# Fitting an antibody to a mixed polar and nonpolar site on a DUF2007 protein

A surface that mixes greasy side chains with charged ones poses an awkward problem: a binder must cover the former without stripping water from the latter and leaving them unpaired. The surface here belonged to a DUF2007 domain-containing protein from Bacteroidota, and the binder was an antibody Fv. All structures and binding effects below were predicted, and none is an experimental finding.

Target: MNNNEDIVVAKVYDDIGAATSAKEKLEEAGIKAIVDDMNVAGMTPLAGIEIRVFAHDLDATTRILEEI

Starting Fv: VH: EVQLVESGGGLVQPGGSLRLSCAASGYTFSSYSFHWVRQAPGKGLEWIGGINTYSGRTIFSPKFKGRFTISADTSKNTAYLQMNSLRAEDTAVYYCARQLGVYSFDYWGQGTLVTVSS VL: DIQMTQSPSSLSASVGDRVTITCRASSSSDFSYFHWYQQKPGKAPKLLIYSNYRLQSGVPSRFSGSRSGTDFTLTISSLQPEDFATYYCQQFDYERLVSTFGQGTKVEIK

Co-folded model of the target and the binder:
């Protein structure tokens, strides 16, 4: 059973290769993540490539992505 | 005020092609993805696909991949749906819709009718 | 292929009634969101609820959405005359990159 948990933007990239590598690293750490390159209104005036995760994984995601 | 206006619908024969347009105004066009959704007469909504208006990348329902293409022209604030090899079952009102957040559609055009009939 | 089944397909209700519409995906990852739309005859759909439970700006608070497992529910706490319409759920599945609408639920005056 899934919670009503938000799927939030953890980081925005300008390169699909970098975003894909970040997703792979998160998955190696057991964090479900997706690469999303469809624009999100009002949050990013320019289109970006988003990594999204469950909100409960945001802190761990941030720590992992700071290492790379 | 955000406005979306579809155009280009009409009568077309089976096997034919048609290009629909969606003219957007009232916001920064390249900051929002666009989607096409259709509704056959008396039926429900059916998602066709979408485009990232900044990058030009598209996603499609597997049902429409290969027959339909989506494009955008940022200089005209307009998205397009190119439909090829049309069939009677493609008869529908075609809507364009602006994406907000996680693939919700906050603004819709009023639709344009496409009729595929011999 | 993902199918979205709404229940009921139609219902008749009176002004003031509590109305509940359920949407179930045939196959869905937990990496997904559900949205709800209202459509009146001859008009485009209008977004009511997005991201499972969030109320769109300008939508009355009598509308609410919730998710329990694979079931996604729209509730109208006290039906008003302007609420007679057809309602559609929509799922976006991030793992498959596919959006799917339910078949619709027509809410009619009793």
């Amino acid at each position: 059973m899934n919670n009503n948990e938000d799927i939030v933007v953890a980081k925005v990239y300008d390169d699909i290769g970098a975003a894909t590598s970040a997703k792979e690293k998160l998955e190696e750490a057991g964090i479900k993540a997706i690469v999303d390159d469809m624009n999100v209104a009002g949050m990013t005036p320019l289109a970006g490539i988003e990594i999204r995760v469950f909100a409960h994984d945001l802190d761990a995601t941030t720590r992992i992505l700071e290492e790379i | 005020e955000v406005q979306l206006v579809e155009s280009g619908g009409g009568l077309v024969q089976p096997g034919g092609s048609l290009r629909l347009s969606c003219a957007a105004s009232g916001y920064t066009f390249s900051s929002y993805s666009f989607h096409w959704v259709r509704q056959a007469p008396g039926k429900g909504l059916e998602w066709i696909g979408g485009i990232n208006t900044y990058s030009g990348r598209t996603i499609f329902s597997p049902k429409f991949k290969g027959r339909f293409t989506i494009s955008a022209d940022t200089s005209k604030n307009t998205a397009y749906l190119q439909m090829n090899s049309l069939r009677a079952e493609d008869t529908a009102v075609y809507y364009c819709a602006r994406q907000l957040g996680v693939y919700s559609f906050d603004y819709w055009g009023q639709g344009t009718l496409v009729t595929v009939s011999s | 292929d993902i199918q979205m089944t709404q229940s009921p397909s139609s219902l008749s209700a009176s002004v003031g009634d509590r109305v509940t519409i359920t949407c179930r995906a045939s196959s869905s990852s937990d990496f997904s969101y559900f949205h709800w739309y209202q459509q009146k005859p001859g008009k485009a759909p209008k977004l009511l609820i997005y991201s499972n439970y969030r109320l769109q700006s300008g939508v009355p608070s009598r509308f609410s959405g919730s998710r329990s497992g694979t079931d996604f529910t729209l509730t109208i706490s006290s039906l008003q005359p302007e609420d007679f319409a057809t309602y559609y759920c929509q799922q976006f599945d991030y793992e498959r990159l596919v959006s799917t609408f339910g078949q619709g639920t027509k809410v009619e005056i009793k």

Numbering runs sequentially along each chain, without an antibody numbering scheme. Binder residues are labelled heavy-chain or light-chain, and all others belong to the target. The starting design served as the first lead.

## Step 1. Heavy-chain Q99I and light-chain D30F

Heavy-chain Q99, in CDR-H3, grazed M38, N39 and A41, while light-chain D30, in CDR-L1, lay against F54. Against the current lead, the double mutant roughly tied on predicted affinity and was not kept. The isoleucine packed against V40 and the phenylalanine against F54, but light-chain F31 lost V53. The added nonpolar surface apparently brought no net benefit.

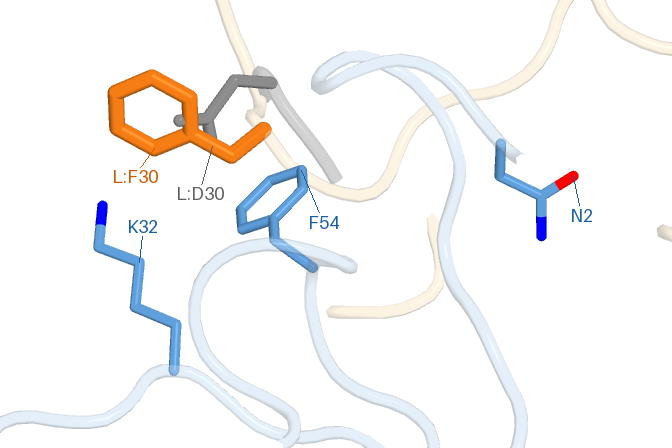
Light-chain D30F near N2, K32 and F54, with the old side chain gray, the new one orange and target residues blue, as in all close-ups. Throughout, dashed lines are the polar contacts of just the one model drawn; the text counts only contacts that most of the models share.

## Step 2. Light-chain F31S and Y33F

In CDR-L1, light-chain F31 covered I7, K32, A33, I34, V53 and F54. Light-chain Y33 leaned on I7 and hydrogen-bonded to its backbone. With both mutations, affinity was predicted to fall, and the lead stood. No reliable binding geometry emerged. Removing a ring from a largely nonpolar patch was a plausible cause, though the tyrosine hydroxyl went too.

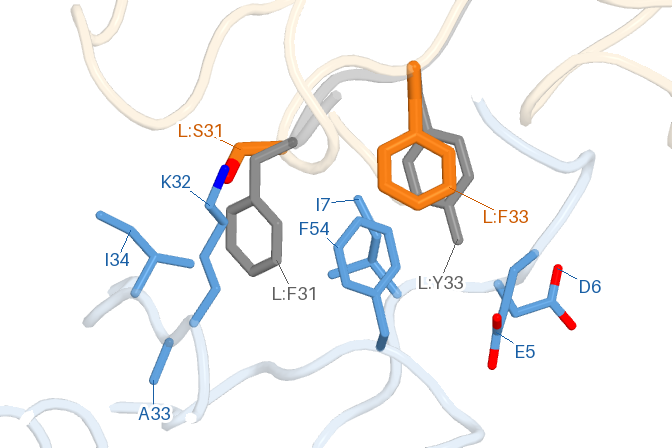
Light-chain F31S and Y33F, overlaid on the earlier design's pose, with E5, D6, I7, K32, A33, I34 and F54.

## Step 3. Heavy-chain N52E and I59W, light-chain F31W

In CDR-H2, heavy-chain N52 hydrogen-bonded to N39 and the D37 backbone, and heavy-chain I59 rested on M38. Light-chain F31 occupied its nonpolar patch. The mutations loosened the modelled grip and were dropped. The complex could not be placed with confidence. A carboxylate near D37 or crowding by either tryptophan could have been responsible.

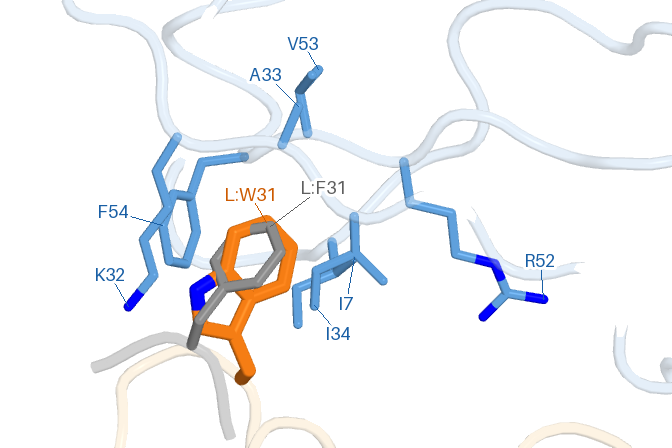
Light-chain F31W with I7, K32, A33, I34, R52, V53 and F54.

## Step 4. Heavy-chain S31N and light-chain Y94E

Heavy-chain S31, in CDR-H1, brushed N39, V40, A41 and P45. Light-chain Y94, in CDR-L3, packed against I7, I34, D36 and R52, hydrogen-bonding to the last two. The mutated complex appeared less stable in the model than the current lead, which stayed. Its pose was unresolved. Glutamate might pair with R52, but it would also face D36 and uncover two isoleucines, making it the likelier culprit.

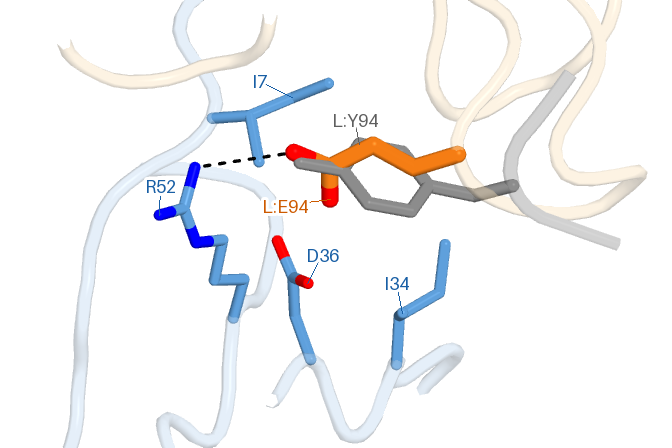
Light-chain Y94E with I7, I34, D36 and R52.

## Step 5. Heavy-chain S33T and N52W

Heavy-chain S33, in CDR-H1, touched M38 and hydrogen-bonded to the N39 backbone, while heavy-chain N52 bonded to D37 and N39. This variant about matched the current lead on computed affinity and was set aside. It bound in a different pose, however. The threonine bonded to the G30 backbone, and the tryptophan lay on E27 and G30, bonding to the E27 backbone. The tie therefore did not show that tryptophan fitted the original site.

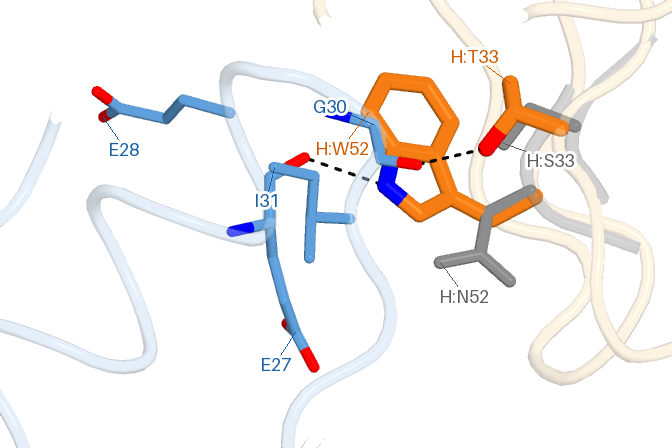
Heavy-chain N52W and S33T, with the old binder overlaid on the new pose, near E27, E28, G30 and I31.

## Step 6. Heavy-chain Y32F, light-chain F31R and Y94R

Heavy-chain Y32, in CDR-H1, contacted A41, and light-chain F31 and Y94 shared I7 and I34. With these three mutations, expected affinity fell, so the lead was unchanged. No dependable pose was found. The arginines probably suited the isoleucines poorly and brought positive charge near K32 and R52, although no mutation was tested separately.

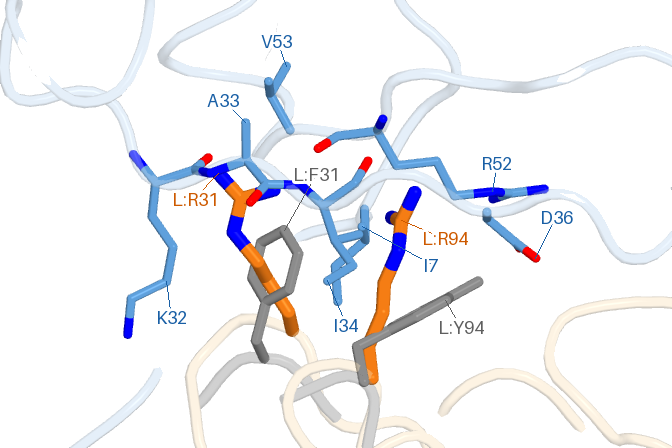
Light-chain Y94R and F31R, overlaid on the earlier design's pose, with I7, K32, A33, I34, D36, R52 and V53.

## Step 7. Heavy-chain G101D and light-chain R54K

Heavy-chain G101, in CDR-H3, only skimmed V40, and light-chain R54, in CDR-L2, formed a salt bridge with D6. The mutations tightened the predicted grip, and both entered the current lead.

The aspartate formed a salt bridge with R52, while the lysine preserved the one with D6. Heavy-chain S31 and S33 gained backbone hydrogen bonds with V40 and N39, respectively, although light-chain F31 lost V53 and light-chain Y94 stopped packing against R52. The new charge pair was a reasonable explanation, but it was not isolated.

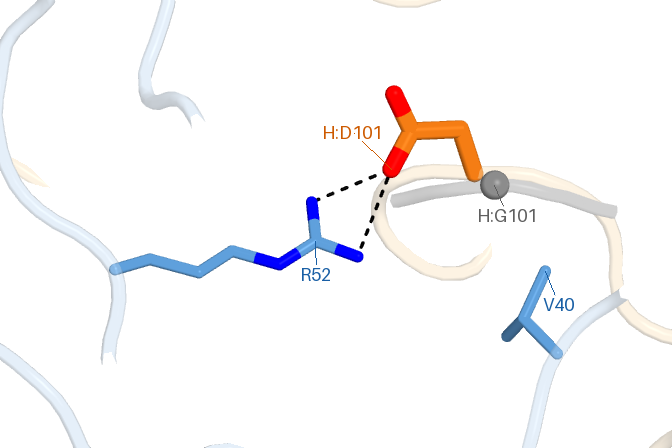
Heavy-chain G101D with V40 and R52.

## Step 8. Heavy-chain T58L and L100D, light-chain L97R

Neither heavy-chain T58 (CDR-H2) nor light-chain L97 (CDR-L3) had a lasting target contact, and heavy-chain L100 (CDR-H3) only grazed V40. The triple mutant's complex appeared more stable in the model, and it became the current lead.

The arginine formed a salt bridge with D37, the new leucine brushed M38, and the aspartate held no steady contact. The pose shifted: heavy-chain S33 and Q99 now bonded to the M38 backbone, and the heavy-chain D101 backbone to R52, while heavy-chain S30 and S31 lost their bonds to N39 and V40. Either the added charge pair or the repositioning may have helped.

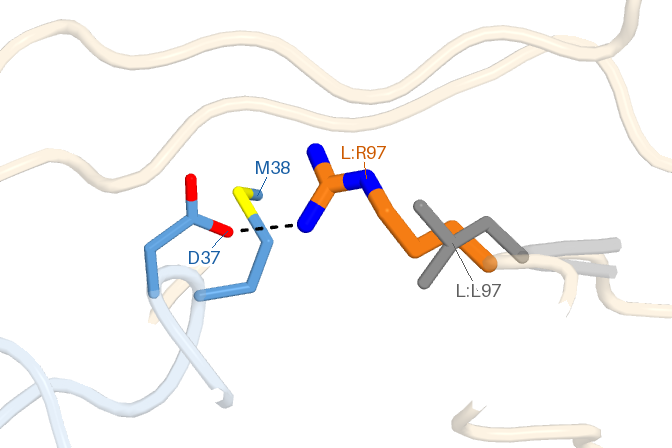
Light-chain L97R with D37 and M38.

## Step 9. Heavy-chain Y103H

Heavy-chain Y103, in CDR-H3, hydrogen-bonded to D36 and packed against D36 and M38. The histidine variant beat the current lead on predicted affinity and replaced it. Histidine made the same contacts, so these did not explain the gain. A smaller, more polar ring may simply have sat more comfortably beside the carboxylate.

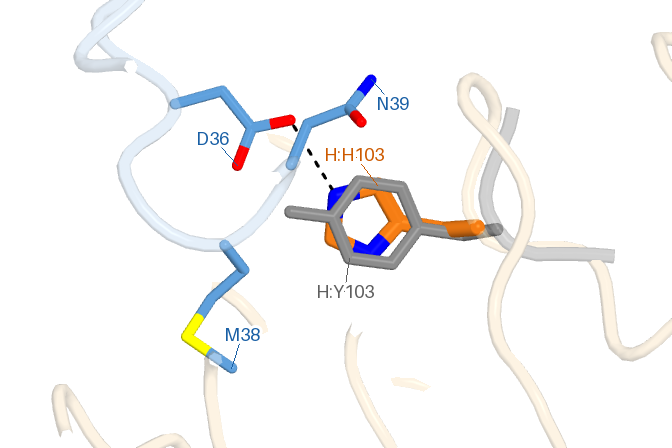
Heavy-chain Y103H with D36, M38 and N39.

## Step 10. Heavy-chain Y54F, light-chain F31P and S32G

Heavy-chain Y54, in CDR-H2, lay across V40, P45 and L46. Light-chain F31 held its patch, and light-chain S32 barely reached I7. Computed affinity fell with these mutations, and none was kept.

The new phenylalanine packed against A47 instead, the proline reached only I7, I34 and F54, and the glycine had no steady partner. Light-chain D30 and K54 lost their salt bridges with K32 and D6. Proline and glycine may have reshaped CDR-L1 as well as reducing its coverage.

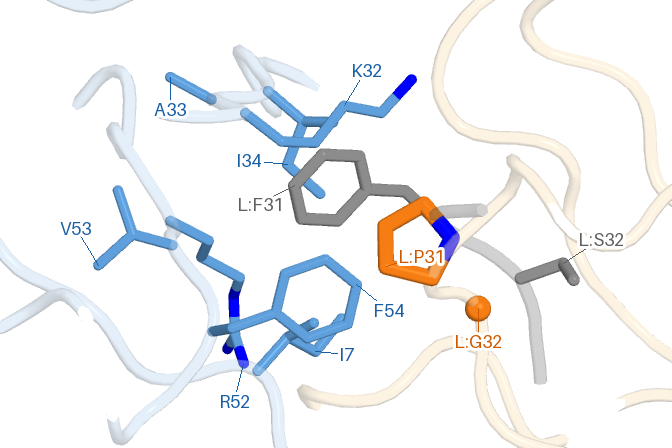
Light-chain F31P and S32G with I7, K32, A33, I34, R52, V53 and F54.

## Step 11. Heavy-chain N52I

Heavy-chain N52 now hydrogen-bonded to the D37 backbone and rested on M38. Isoleucine loosened the modelled grip, so asparagine stayed. The new side chain packed against M38 and V40 but could not make the hydrogen bond. Heavy-chain S33 also lost its bond to M38, and heavy-chain R57 its packing against D37. In this pose, polar bonding to the loop seemed worth more than extra nonpolar contact.

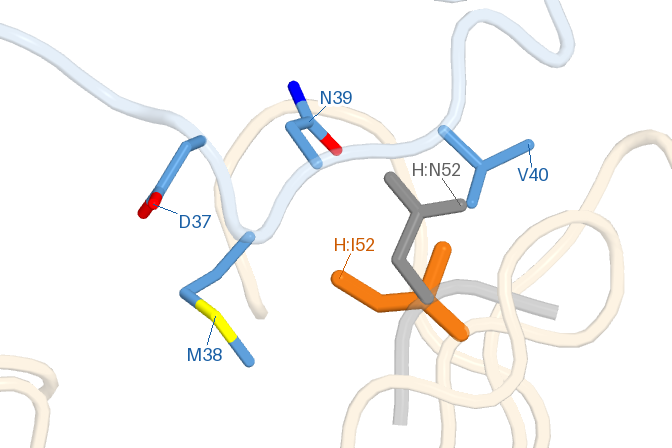
Heavy-chain N52I with D37, M38, N39 and V40.

## Step 12. Heavy-chain Y32S and light-chain Y33M

Heavy-chain Y32 by now only skimmed V40, while light-chain Y33 retained its packing and hydrogen bond with I7. The mutated complex was predicted to be about as stable as the current lead and was not adopted. Serine still skimmed V40, and methionine touched I7 without the bond. Light-chain Y53 engaged N3 and D6 as light-chain K54 lost its salt bridge. Neither replaced tyrosine seemed essential, perhaps because the new contacts compensated.

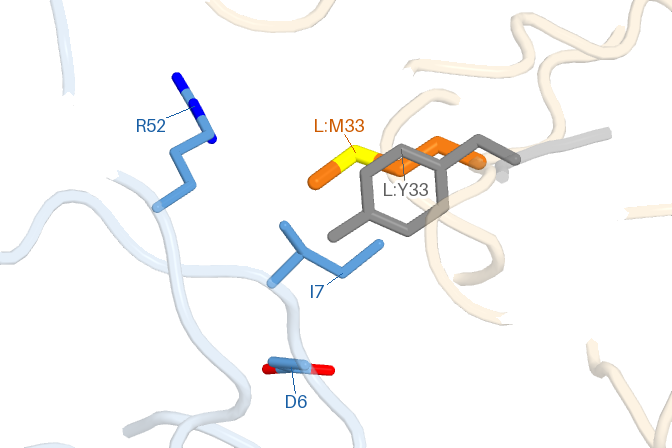
Light-chain Y33M with D6, I7 and R52.

## Step 13. Heavy-chain T53S

Heavy-chain T53, in CDR-H2, made glancing contact with V40. The serine variant about equalled the current lead on predicted affinity, and threonine remained. Serine had no steady contact, and heavy-chain R57 picked up I49. The deleted methyl group had probably contributed little.

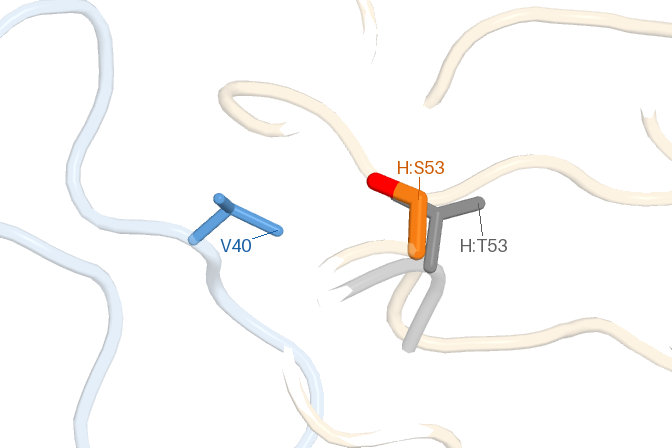
Heavy-chain T53S with V40.

## Step 14. Heavy-chain Y54F and I59Y

Heavy-chain Y54 covered V40, P45 and L46, and heavy-chain I59 touched M38. With both replaced, expected affinity fell, and the lead stood. Phenylalanine kept V40 and L46 but lost P45. The new tyrosine packed against D37 and M38 and bonded to both backbones, yet heavy-chain N52 and H103 lost packing with M38 and D36, respectively. Its bulk may have displaced useful neighbours, although the missing hydroxyl at heavy-chain position 54 could also have mattered.

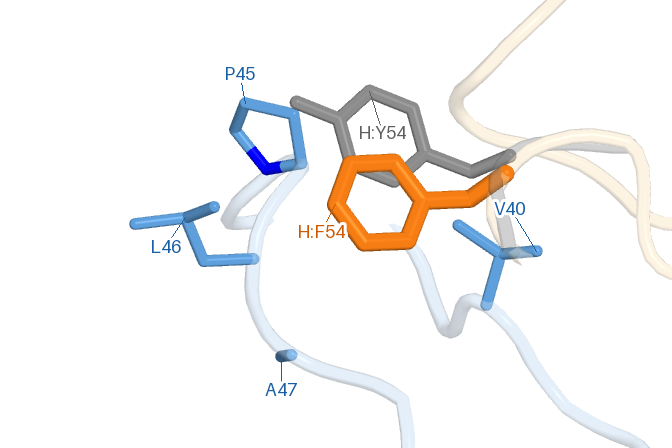
Heavy-chain Y54F with V40, P45, L46 and A47.

## Step 15. Heavy-chain S33T and light-chain Y33V

Heavy-chain S33 touched M38 and bonded to its backbone, as light-chain Y33 did with I7. The mutations tightened the predicted grip and were both carried forward.

Threonine kept the hydrogen bond but not the packing, and valine had no lasting contact. Heavy-chain S31 gained packing with G42 and light-chain Y53 with N3, while light-chain D30 traded packing against F54 for K32. The mutated residues' own contacts did not explain the gain, which may have come from neighbours settling differently.

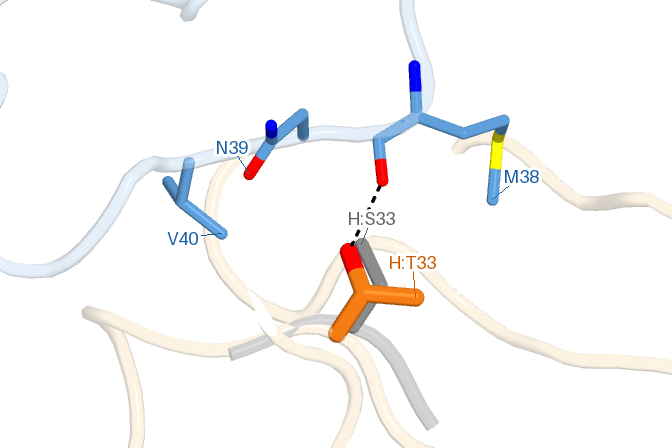
Heavy-chain S33T with M38, N39 and V40.

## Step 16. Light-chain Y94H

Light-chain Y94 packed against I7, I34, D36 and R52. With histidine, the modelled complex appeared far less stable than the current lead, and the mutation was discarded. Histidine hydrogen-bonded to D36 and packed against I34 and D36, but no longer reached I7 or R52. Heavy-chain H103 and light-chain Y53 also lost packing. Unlike heavy-chain position 103, this position seemed to need the larger ring's reach.

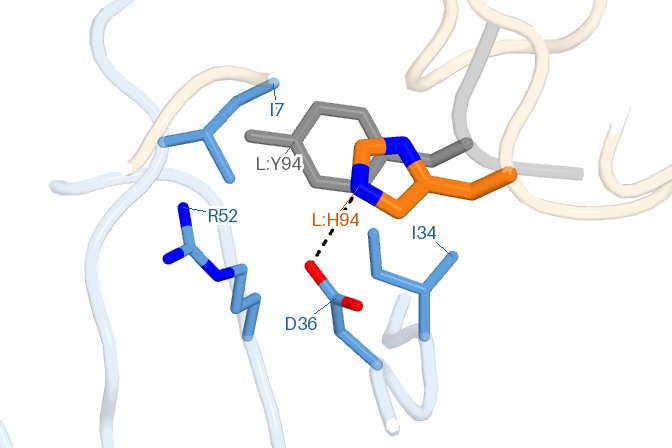
Light-chain Y94H with I7, I34, D36 and R52.

## The resulting design

The step 15 design was the best overall, with a confidently modelled interface and predicted binding far better than at the start. It carried heavy-chain S33T, T58L, L100D, G101D and Y103H, and light-chain Y33V, R54K and L97R.

Final Fv: VH: EVQLVESGGGLVQPGGSLRLSCAASGYTFSSYTFHWVRQAPGKGLEWIGGINTYSGRLIFSPKFKGRFTISADTSKNTAYLQMNSLRAEDTAVYYCARQDDVHSFDYWGQGTLVTVSS VL: DIQMTQSPSSLSASVGDRVTITCRASSSSDFSVFHWYQQKPGKAPKLLIYSNYKLQSGVPSRFSGSRSGTDFTLTISSLQPEDFATYYCQQFDYERRVSTFGQGTKVEIK

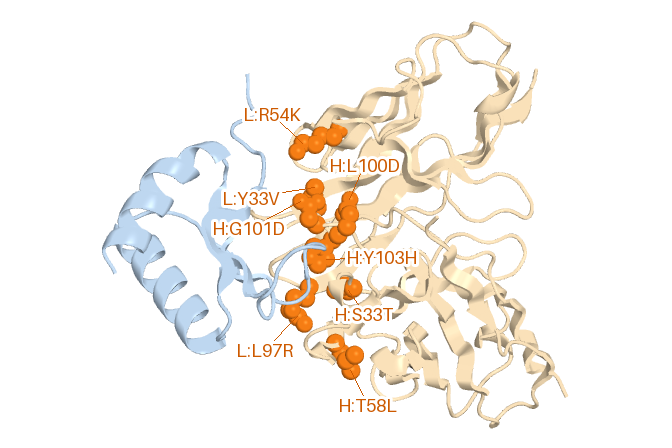
The final complex, with the target pale blue, the binder pale orange and side chains that differ from the start as orange spheres.

## What this target wants from a binder

The predictions favored aromatic cover for the patch around I7 and I34, supplied by light-chain F31 and Y94. Every variant altering either lost predicted affinity, though only light-chain Y94H was tested alone.

Along D36 to N39, they favored compact hydrogen-bonding side chains: heavy-chain H103 for D36, heavy-chain N52 for the D37 backbone, and heavy-chain T33 and Q99 for the M38 backbone. Heavy-chain I59 covered M38, and heavy-chain Y54 covered V40, L46 and A47.

The favored design also matched charges, with heavy-chain R57 and light-chain R97 at D37, light-chain K54 at D6, and light-chain D30 at K32. Heavy-chain D101 arrived with a salt bridge to R52 but ended up bonding to R52 and N39 through its backbone.

The predictions argued against shrinking or charging the two light-chain aromatics and against trading heavy-chain N52's hydrogen bond for nonpolar packing. Less certainly, they disfavored bulky rings at heavy-chain position 59 and phenylalanine at heavy-chain position 54, neither of which was tested alone.